# Design review: a helical minibinder against a SCREAM2-related transcription factor

The starting design is a 65-residue minibinder with two helices. Its target is a SCREAM2-related transcription factor from fabids, possibly a single domain of that protein.

Target sequence: MDHIGNIVNVFQNLTERLRPLVGLKGWDYCALWKLSEDQRYIELMDCCCAGTEATQNGGEELQFPVSAGLPCRDVMFQHPRTKSCELLAQLPSSMPLNSGFHAQALSSNLPRWLNFSSSSDSNVLEETVGTRALIPVPGGLMELFIAKQVPEDQQVIDVVTSQCNFLMEQEAMINSANMDSKFVKY

Starting design: MSKEKKEIIKKIIKNYFNNEEPLIKFLFSDDDDKKLISEKELEEIQRLMESMKEDLLKKVEKIFQ

Predicted starting complex, target first:
């Protein structure tokens, strides 16, 4: 039995479990979207930022001085502001599911692996040059972005989905051991 | 009652270790020159995790006898 209220507990831990994808495995940021109860929109629940710029061909990149702009949306990791912070800041706090790539991933329940190789001064965040992976999870969607062309990687998709399923299984087992009442804290 | 809770606790422990071992292998098995953990170190950590899982499950069984 799946308890909708327990999805929030799962999602509170999912981005931290997946943080090594963002740093160690090289993705620039992740964003976790939760499906609304009426299923008409998704809400940004959490995010992780790499905190550094990807190294470019031909040299080591120094961390650019960042002006005193808004702090990074990733509240769990203090770091100098980077381009990834600017991309994260542009994500809406909620998004309707009537069109777009996020809606397509959720409606199909299939990952979307999007590569954009050219860009202008883009008015559309989803078309930023790089790779955007949109991976459905129970009750939501995990978004990964990297400012490079990366081929679709089933291992990344499998890690995202298996960690979400693991957290859901743990929550369900804990609830079955401890709960005899319909009044649930949280 | 007590037997059901014992089995749930053991299942939680097994599920935790069964999840962590392949995740650690995925995260640290990259052949990048900047790799922090060697293949031999990774294998030793995984052996230790398996031994710890087995020891913990035995102790839980003993608590609920």
């Amino acid at each position: 039995m799946d308890h909708i209220g327990n999805i929030v507990n799962v999602f509170q831990n999912l981005t931290e479990r997946l943080r090594p994808l963002v740093g160690l495995k090289g993705w620039d940021y992740c964003a976790l979207w939760k499906l609304s109860e009426d299923q008409r929109y998704i809400e940004l629940m959490d995010c992780c930022c790499a905190g550094t710029e990807a190294t470019q061909n031909g040299g080591e990149e120094l961390q650019f001085p960042v002006s005193a702009g808004l702090p990074c949306r990733d509240v769990m990791f203090q770091h100098p502001r980077t381009k990834s912070c600017e991309l994260l800041a542009q994500l809406p706090s909620s998004m309707p599911l009537n069109s777009g790539f996020h809606a397509q991933a959720l409606s199909s329940n299939l990952p979307r692996w999007l590569n954009f190789s050219s860009s202008s001064d883009s008015n559309v965040l989803e078309e930023t040059v790089g790779t955007r992976a949109l991976i459905p999870v129970p009750g939501g969607l995990m978004e990964l972005f990297i400012a490079k062309q990366v081929p679709e990687d089933q291992q990344v998709i499998d890690v995202v989905t298996s960690q979400c399923n693991f957290l859901m299984e743990q929550e369900a087992m804990i609830n079955s051991a401890n709960m005899d009442s319909k009044f649930v804290k949280y | 009652m007590s037997k059901e809770k014992k089995e749930i606790i053991k299942k939680i422990i097994k599920n935790y270790f069964n999840n962590e071992e392949p995740l650690i292998k995925f995260l640290f098995s990259d052949d990048d020159d900047k790799k922090l953990i060697s293949e031999k170190e990774l294998e030793e950590i995984q052996r230790l995790m398996e031994s710890m899982k087995e020891d913990l499950l035995k102790k839980v069984e003993k608590i609920f006898q």

The binder sits on the target through its first helix. Binder Ile8, Lys11, Ile12 and Asn15 gather around target Met173. Midway along, binder Asn19 hydrogen-bonds to target Gln163 and rests against target Phe166, while binder Leu23 also meets that glutamine and binder Glu20 forms a salt bridge with target Arg17. At the far end, binder Phe26, Leu27 and Phe28 cover a largely hydrophobic patch that includes target Pro20, Leu21, Leu24 and Val159.

All structures and binding outcomes here are computed predictions, not measurements. Each candidate is built on the best design so far, the incumbent, and judged against it.

## Candidate 1: p.Leu27Tyr, p.Asp55Gln, p.Lys62Arg

The substitutions under evaluation are p.Leu27Tyr, p.Asp55Gln and p.Lys62Arg, and the result is predicted to bind more tightly than the starting design. In helix 1, binder Leu27 touches only target Pro20. Tyrosine keeps that contact, reaches target Leu21 and hydrogen-bonds to the backbone of target Arg17. A ring with a polar tip plausibly suits this mix of hydrophobic side chains and accessible backbone.

Binder positions 55 and 62, in helix 2, make no steady contact before or after, so Tyr27 is the likeliest contributor, though it is not tested alone. All three substitutions carry forward.

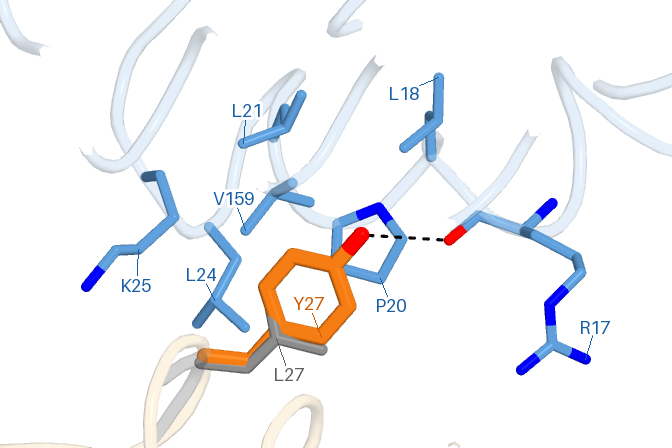
The p.Leu27Tyr site, with the old side chain in gray, the new one in orange and target residues, including Arg17, Pro20 and Leu21, in blue. Here and below, any dashes link polar atoms that lie close in one sampled model; the description keeps to bonds found in a majority of the models.

## Candidate 2: p.Asn15Ser, p.Leu23Thr

With p.Asn15Ser and p.Leu23Thr, predicted binding weakens sharply. In the incumbent, binder Asn15 lies among target Phe166, Gln170 and Met173, hydrogen-bonding to the glutamine, and binder Leu23 leans on target Gln163. The candidate cannot be placed reliably on the target. Both replacements are shorter and may leave the middle of helix 1 poorly supported. The incumbent stays.

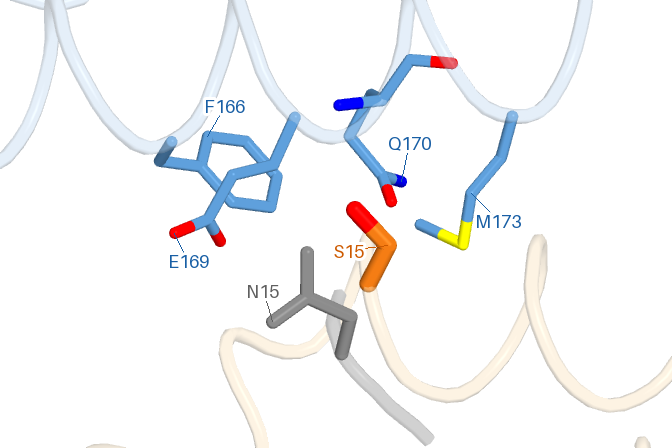
The p.Asn15Ser variant laid onto the earlier design's pose, near target Phe166, Gln170 and Met173.

## Candidate 3: p.Ile8Met, p.Asn19Met, p.Tyr27Leu

For p.Ile8Met, p.Asn19Met and p.Tyr27Leu, modelled binding deteriorates greatly relative to the incumbent. The changes span helix 1, affecting Ile8 against target Met173 and Ala177, the Asn19 hydrogen bond to target Gln163, and the Tyr27 hydrogen bond to target Arg17. Neither methionine nor leucine offers a comparable polar group, but no trustworthy arrangement emerges to show which change matters. None is kept.

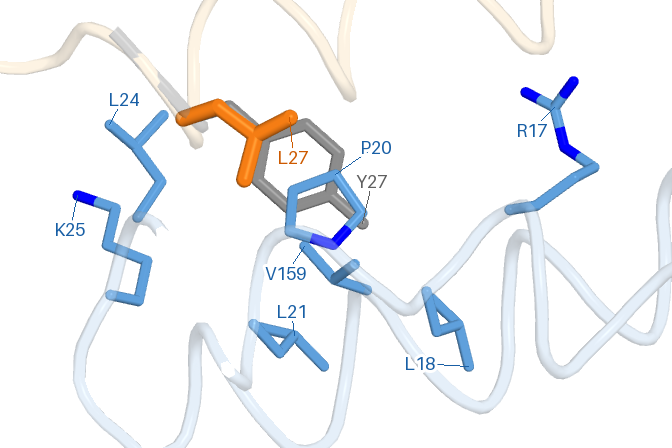
The p.Tyr27Leu site beside target Arg17, Pro20 and Leu21.

## Candidate 4: p.Met1Trp, p.Asp32Asn

If the binder takes p.Met1Trp and p.Asp32Asn, its complex is expected to form far less readily. Both positions lie in loops. Binder Met1 touches target Val184, whereas tryptophan finds no steady partner, and position 32 has none in either form. Target Phe166 trades binder Asn15 for Tyr16, and binder Tyr27 gains target Lys25. These modest changes do not explain so large a drop. The incumbent stays.

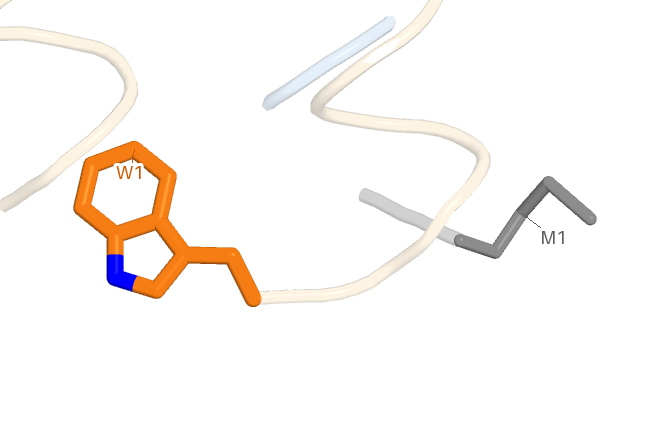
The p.Met1Trp site, with the old binder laid onto the new pose and no target residue close enough to draw.

## Candidate 5: p.Met1Arg, p.Lys11Phe, p.Asn15Asp

In the predictions, p.Met1Arg, p.Lys11Phe and p.Asn15Asp appear to compromise binding severely. Beforehand, binder Met1 meets target Val184, binder Lys11 grazes target Met173, and binder Asn15 hydrogen-bonds to target Gln170. Afterwards the binder's position is uncertain. Aspartate puts a charge beside target Phe166 and Met173 and lacks the amide's hydrogen-bond donor, which is one possible cost. The set is discarded.

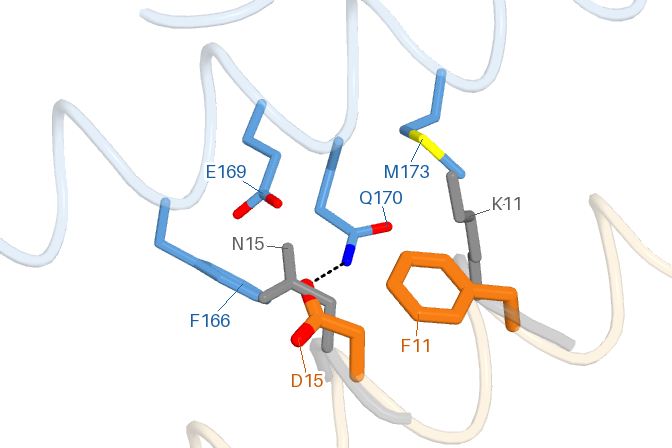
The p.Asn15Asp and p.Lys11Phe sites with target Phe166, Glu169, Gln170 and Met173.

## Candidate 6: p.Leu23Met, p.Phe26Gln

Here p.Leu23Met and p.Phe26Gln are evaluated, giving a far looser predicted binder than the incumbent. Binder Phe26 nestles among target Leu21, Lys25, Gln155 and Val159, a helical turn from where binder Leu23 meets target Gln163. No dependable complex is obtained. Glutamine is probably too polar to replace the ring in that site, although the methionine may also contribute. Neither is kept.

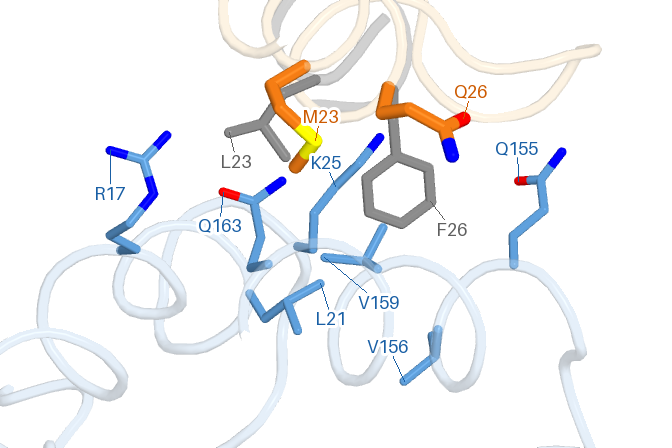
The p.Phe26Gln and p.Leu23Met sites with target Leu21, Lys25, Val159 and Gln163.

## Candidate 7: p.Asn19Val, p.Phe26His

With p.Asn19Val and p.Phe26His, computed binding weakens greatly, and the new contacts cannot be read with confidence. Valine cannot reproduce the side-chain hydrogen bonding of binder Asn19 at target Gln163. Histidine keeps a ring at position 26, but a smaller, more polar one that may suit target Leu21 and Val159 poorly. The incumbent stands.

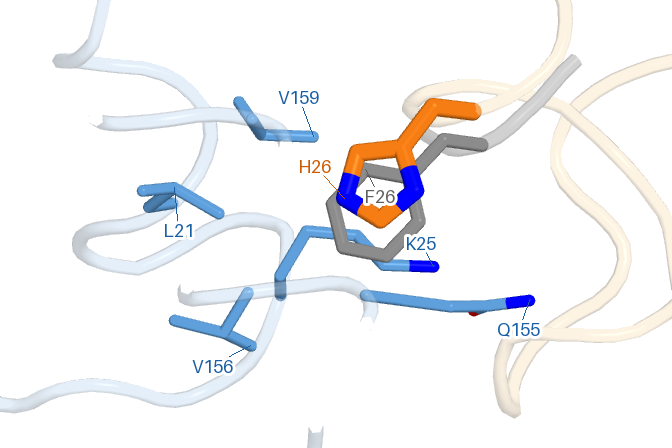
The p.Phe26His site among target Leu21, Lys25, Gln155, Val156 and Val159.

## Candidate 8: p.Ile37Pro, p.Lys59Asn

For p.Ile37Pro and p.Lys59Asn, predicted binding improves on the incumbent. In helix 2, binder Lys59 has no steady partner, whereas asparagine hydrogen-bonds to target Gln170 and lies against target Ile174. Position 37 stays off the interface, though proline may stiffen the loop between the helices.

The pose shifts, and binder Tyr16, Tyr27 and Glu41 gain target Phe166, Lys25 and Leu24, respectively. Binder Glu20 loses its salt bridge to target Arg17, and binder Phe28 leaves target Leu24. The benefit may come from this reseating as a whole. Both substitutions carry forward.

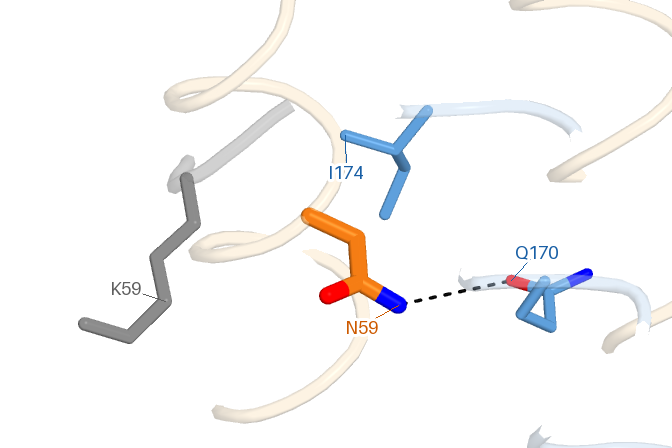
The p.Lys59Asn site near target Gln170 and Ile174, with the old binder laid onto the new pose.

## Candidate 9: p.Lys5Met, p.Ser51Asn

If the binder undergoes p.Lys5Met and p.Ser51Asn, the complex is predicted to form much less readily. Early in helix 1, methionine preserves the lysine's contact with target Ala177. In helix 2, position 51 loses a faint touch on target Glu16. The binder moves, restoring its Glu20 salt bridge but drawing its Glu41 and Glu44 off target Leu24. That movement may matter more than either local change. Neither is kept.

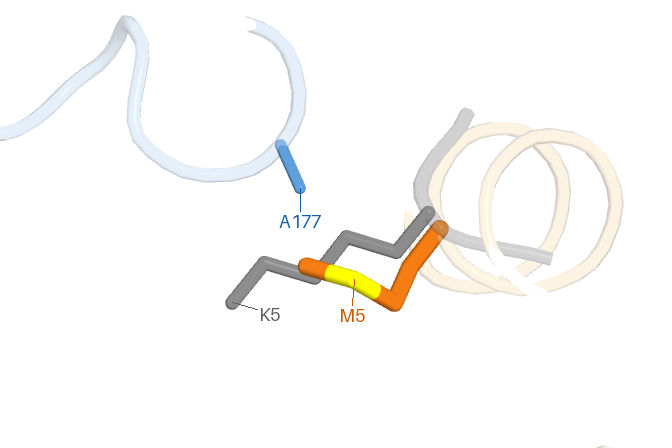
The p.Lys5Met site beside target Ala177.

## Candidate 10: p.Lys5Tyr, p.Glu41Trp, p.Ile63Leu

As modelled, p.Lys5Tyr, p.Glu41Trp and p.Ile63Leu appear to compromise binding badly. Binder Tyr5 only brushes target Ala177 and Asn178, and binder Leu63 keeps target Ile174 but loses Ala177. Binder Trp41 meets target Leu24, as the glutamate does. Binder Ile8 also leaves target Met173, and the binder's Asn59 hydrogen bond disappears. Looser packing around target Met173 and Ala177 is a plausible cause. The incumbent stays.

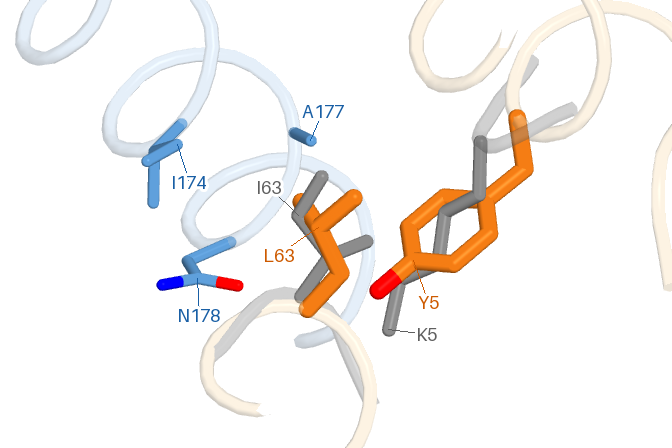
The p.Ile63Leu and p.Lys5Tyr sites with target Ile174, Ala177 and Asn178.

## Candidate 11: p.Lys5Pro, p.Leu23Ile

The pair evaluated is p.Lys5Pro and p.Leu23Ile, and the outcome is a much looser predicted binder. Isoleucine retains the contact with target Gln163, but proline loses the one with target Ala177. In the shifted pose, binder Ile8 leaves target Met173, and binder Glu41 and Glu44 leave target Leu24. Proline lacks a backbone amide hydrogen and may disturb the start of helix 1. The pair is dropped.

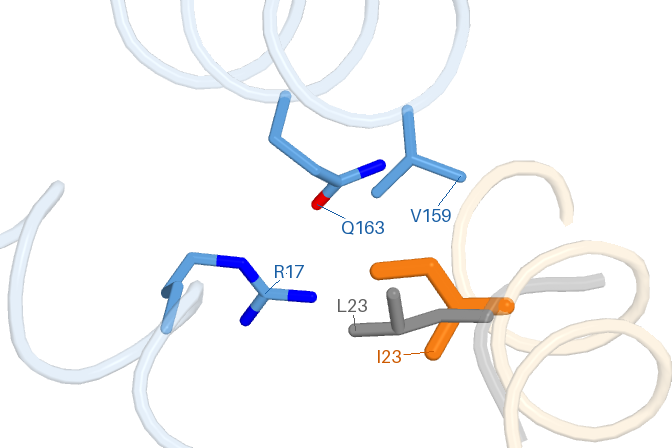
The p.Leu23Ile site with target Arg17, Val159 and Gln163.

## Candidate 12: p.Asn19Gly, p.Gln55Asn

With p.Asn19Gly and p.Gln55Asn, expected binding weakens steeply. In the incumbent, binder Gln55 now touches target Asn13 and hydrogen-bonds to target Arg17, which the shorter asparagine may not reach. Glycine removes the side chain facing target Gln163 and Phe166 and tends to destabilize helices. The candidate has no reliable placement against which to check either explanation. The incumbent stands.

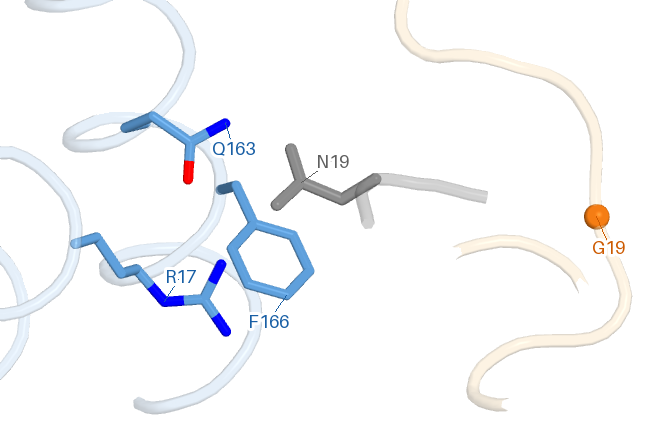
The p.Asn19Gly variant laid onto the earlier design's pose, near target Arg17, Gln163 and Phe166.

## Candidate 13: p.Asn19Tyr, p.Ser29Ala, p.Glu44Lys

For p.Asn19Tyr, p.Ser29Ala and p.Glu44Lys, predicted binding remains about level with the incumbent. Binder Tyr19 gives up the hydrogen bond to target Gln163 but lies against target Ser162 and Phe166. In the loop, binder Ala29 turns a glancing contact with target Lys25 into a backbone hydrogen bond. Binder Lys44 exchanges contact with target Leu24 for a salt bridge to target Glu53. Gains and losses may cancel, suggesting that the bond to target Gln163 is replaceable. The incumbent is retained.

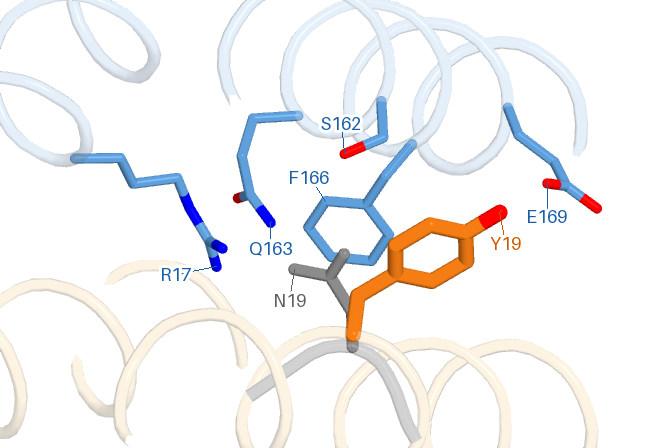
The p.Asn19Tyr site with target Ser162, Gln163 and Phe166.

## Candidate 14: p.Leu23Arg, p.Glu44Tyr

If the binder takes p.Leu23Arg and p.Glu44Tyr, the complex is expected to form less readily. Binder Arg23 keeps target Gln163 and hydrogen-bonds to the backbone of target Arg17, but brings the two positive charges close. Binder Leu48 and Met52 lose that target arginine, although binder Glu20 regains it. Binder Tyr44 extends from target Leu24 to Pro20 and Gly23, while binder Ile45 loses that leucine. Repulsion and lost helix 2 packing may outweigh the gains. Neither substitution is kept.

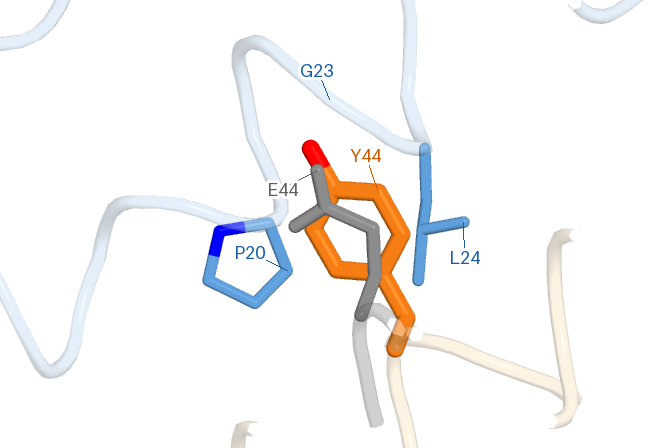
The p.Glu44Tyr site with target Pro20, Gly23 and Leu24.

## Candidate 15: p.Glu41Gln, p.Leu48Val

By computation, p.Glu41Gln and p.Leu48Val appear to compromise binding heavily. Binder position 41 still meets target Leu24. Binder Leu48 spans target Arg17 and Pro20, whereas valine reaches only the proline. Binder Asn15, Glu44 and Asn59 also lose interactions with target Met173, Leu24 and Gln170, respectively. The shorter side chain may underfill the space beneath helix 2. The incumbent stays.

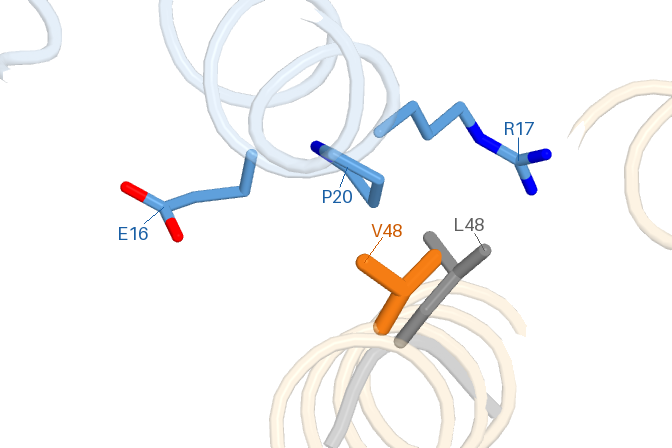
The p.Leu48Val site with target Glu16, Arg17 and Pro20.

## Candidate 16: p.Tyr16His, p.Glu44Ile

Under evaluation are p.Tyr16His and p.Glu44Ile, which give a tighter predicted binder than the incumbent. Binder Glu44 touches only target Leu24, while isoleucine also covers target Pro20 and Gly23, plausibly a better match for this nonpolar surface. In helix 1, His16 replaces the tyrosine's packing against target Phe166 with light contacts to target Arg17, Phe166 and Gln170.

Binder Asn19 gains a hydrogen bond to target Arg17, while binder Asn59 loses its bond to target Gln170. Neither substitution is isolated, and both carry forward.

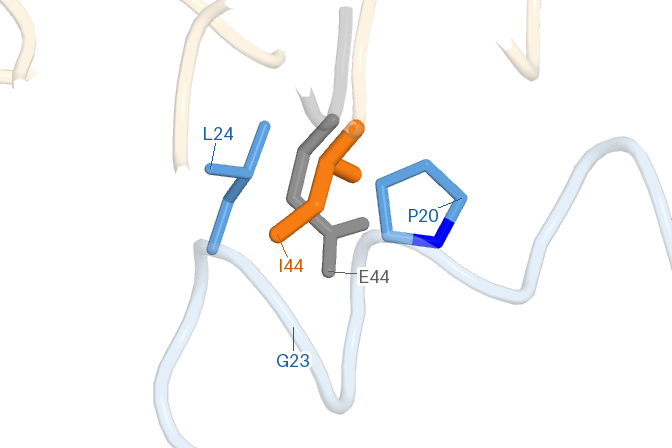
The p.Glu44Ile site with target Pro20, Gly23 and Leu24.

## Candidate 17: p.Ile8Leu, p.Ile12Arg

With p.Ile8Leu and p.Ile12Arg, modelled binding weakens drastically. Both binder isoleucines rest on target Met173, and neither replacement does. Binder Leu8 only skims target Ala177, while binder Arg12 moves to target Ile174 and loses the backbone hydrogen bond to target Gln170. Uncovering the methionine probably costs more than new contacts elsewhere repay. The pair is dropped.

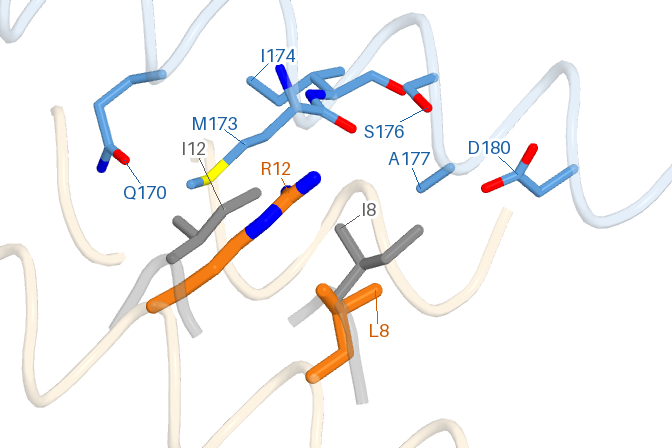
The p.Ile12Arg and p.Ile8Leu sites with target Gln170, Met173, Ile174 and Ala177.

## The resulting design

Candidate 16 is the best overall, with a confidently modelled interface and far better predicted binding than the start. It carries p.Tyr16His, p.Leu27Tyr, p.Ile37Pro, p.Glu44Ile, p.Asp55Gln, p.Lys59Asn and p.Lys62Arg.

Final sequence: MSKEKKEIIKKIIKNHFNNEEPLIKFYFSDDDDKKLPSEKELEIIQRLMESMKEQLLKNVERIFQ

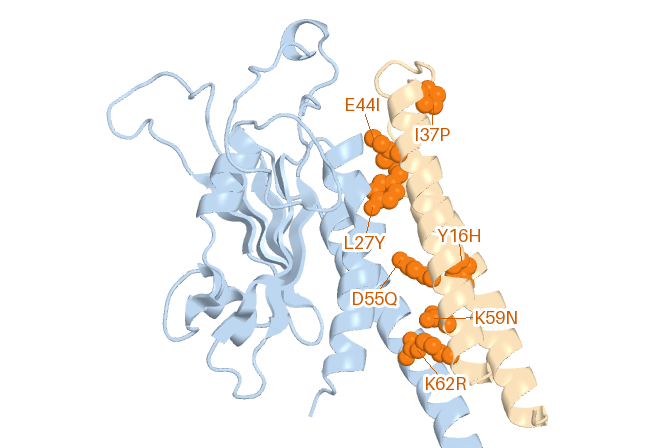
The whole final complex, with the target pale blue, the binder pale orange and side chains that differ from the start as orange spheres.

## What this target wants from a binder

The predictions favor a binder that engages with both helices. Every candidate combines substitutions, so preferences at single positions are inferences.

Around target Pro20, Leu21, Leu24 and Val159, they favor aromatic and aliphatic cover: binder Phe26, Tyr27 with its hydrogen bond to the target backbone, Ile44, Ile45 and Leu48. Around target Met173, Ile174 and Ala177, they favor branched hydrophobic residues at binder positions 8, 12 and 63, all isoleucine here, with Lys5 and Asn59 alongside. Neutral amides suit the polar middle, where binder Asn19 and Gln55 hydrogen-bond to target Arg17, though tyrosine at 19 is tolerated in one combination. Binder Arg62 adds a salt bridge to target Glu171.

The predictions disfavor candidates with a polar residue at binder position 26, a shorter side chain at 48, arginine at 12 or 23, or proline or glycine at the helix 1 sites tried. Every candidate that replaces binder Lys5, Ile8, Asn15 or Leu23 also fares worse. Individual polar contacts need not all be preserved, since the best design has neither the binder Glu20 salt bridge to target Arg17 nor the binder Asn59 hydrogen bond to target Gln170. Close packing over both hydrophobic patches appears to be the better guide to predicted binding.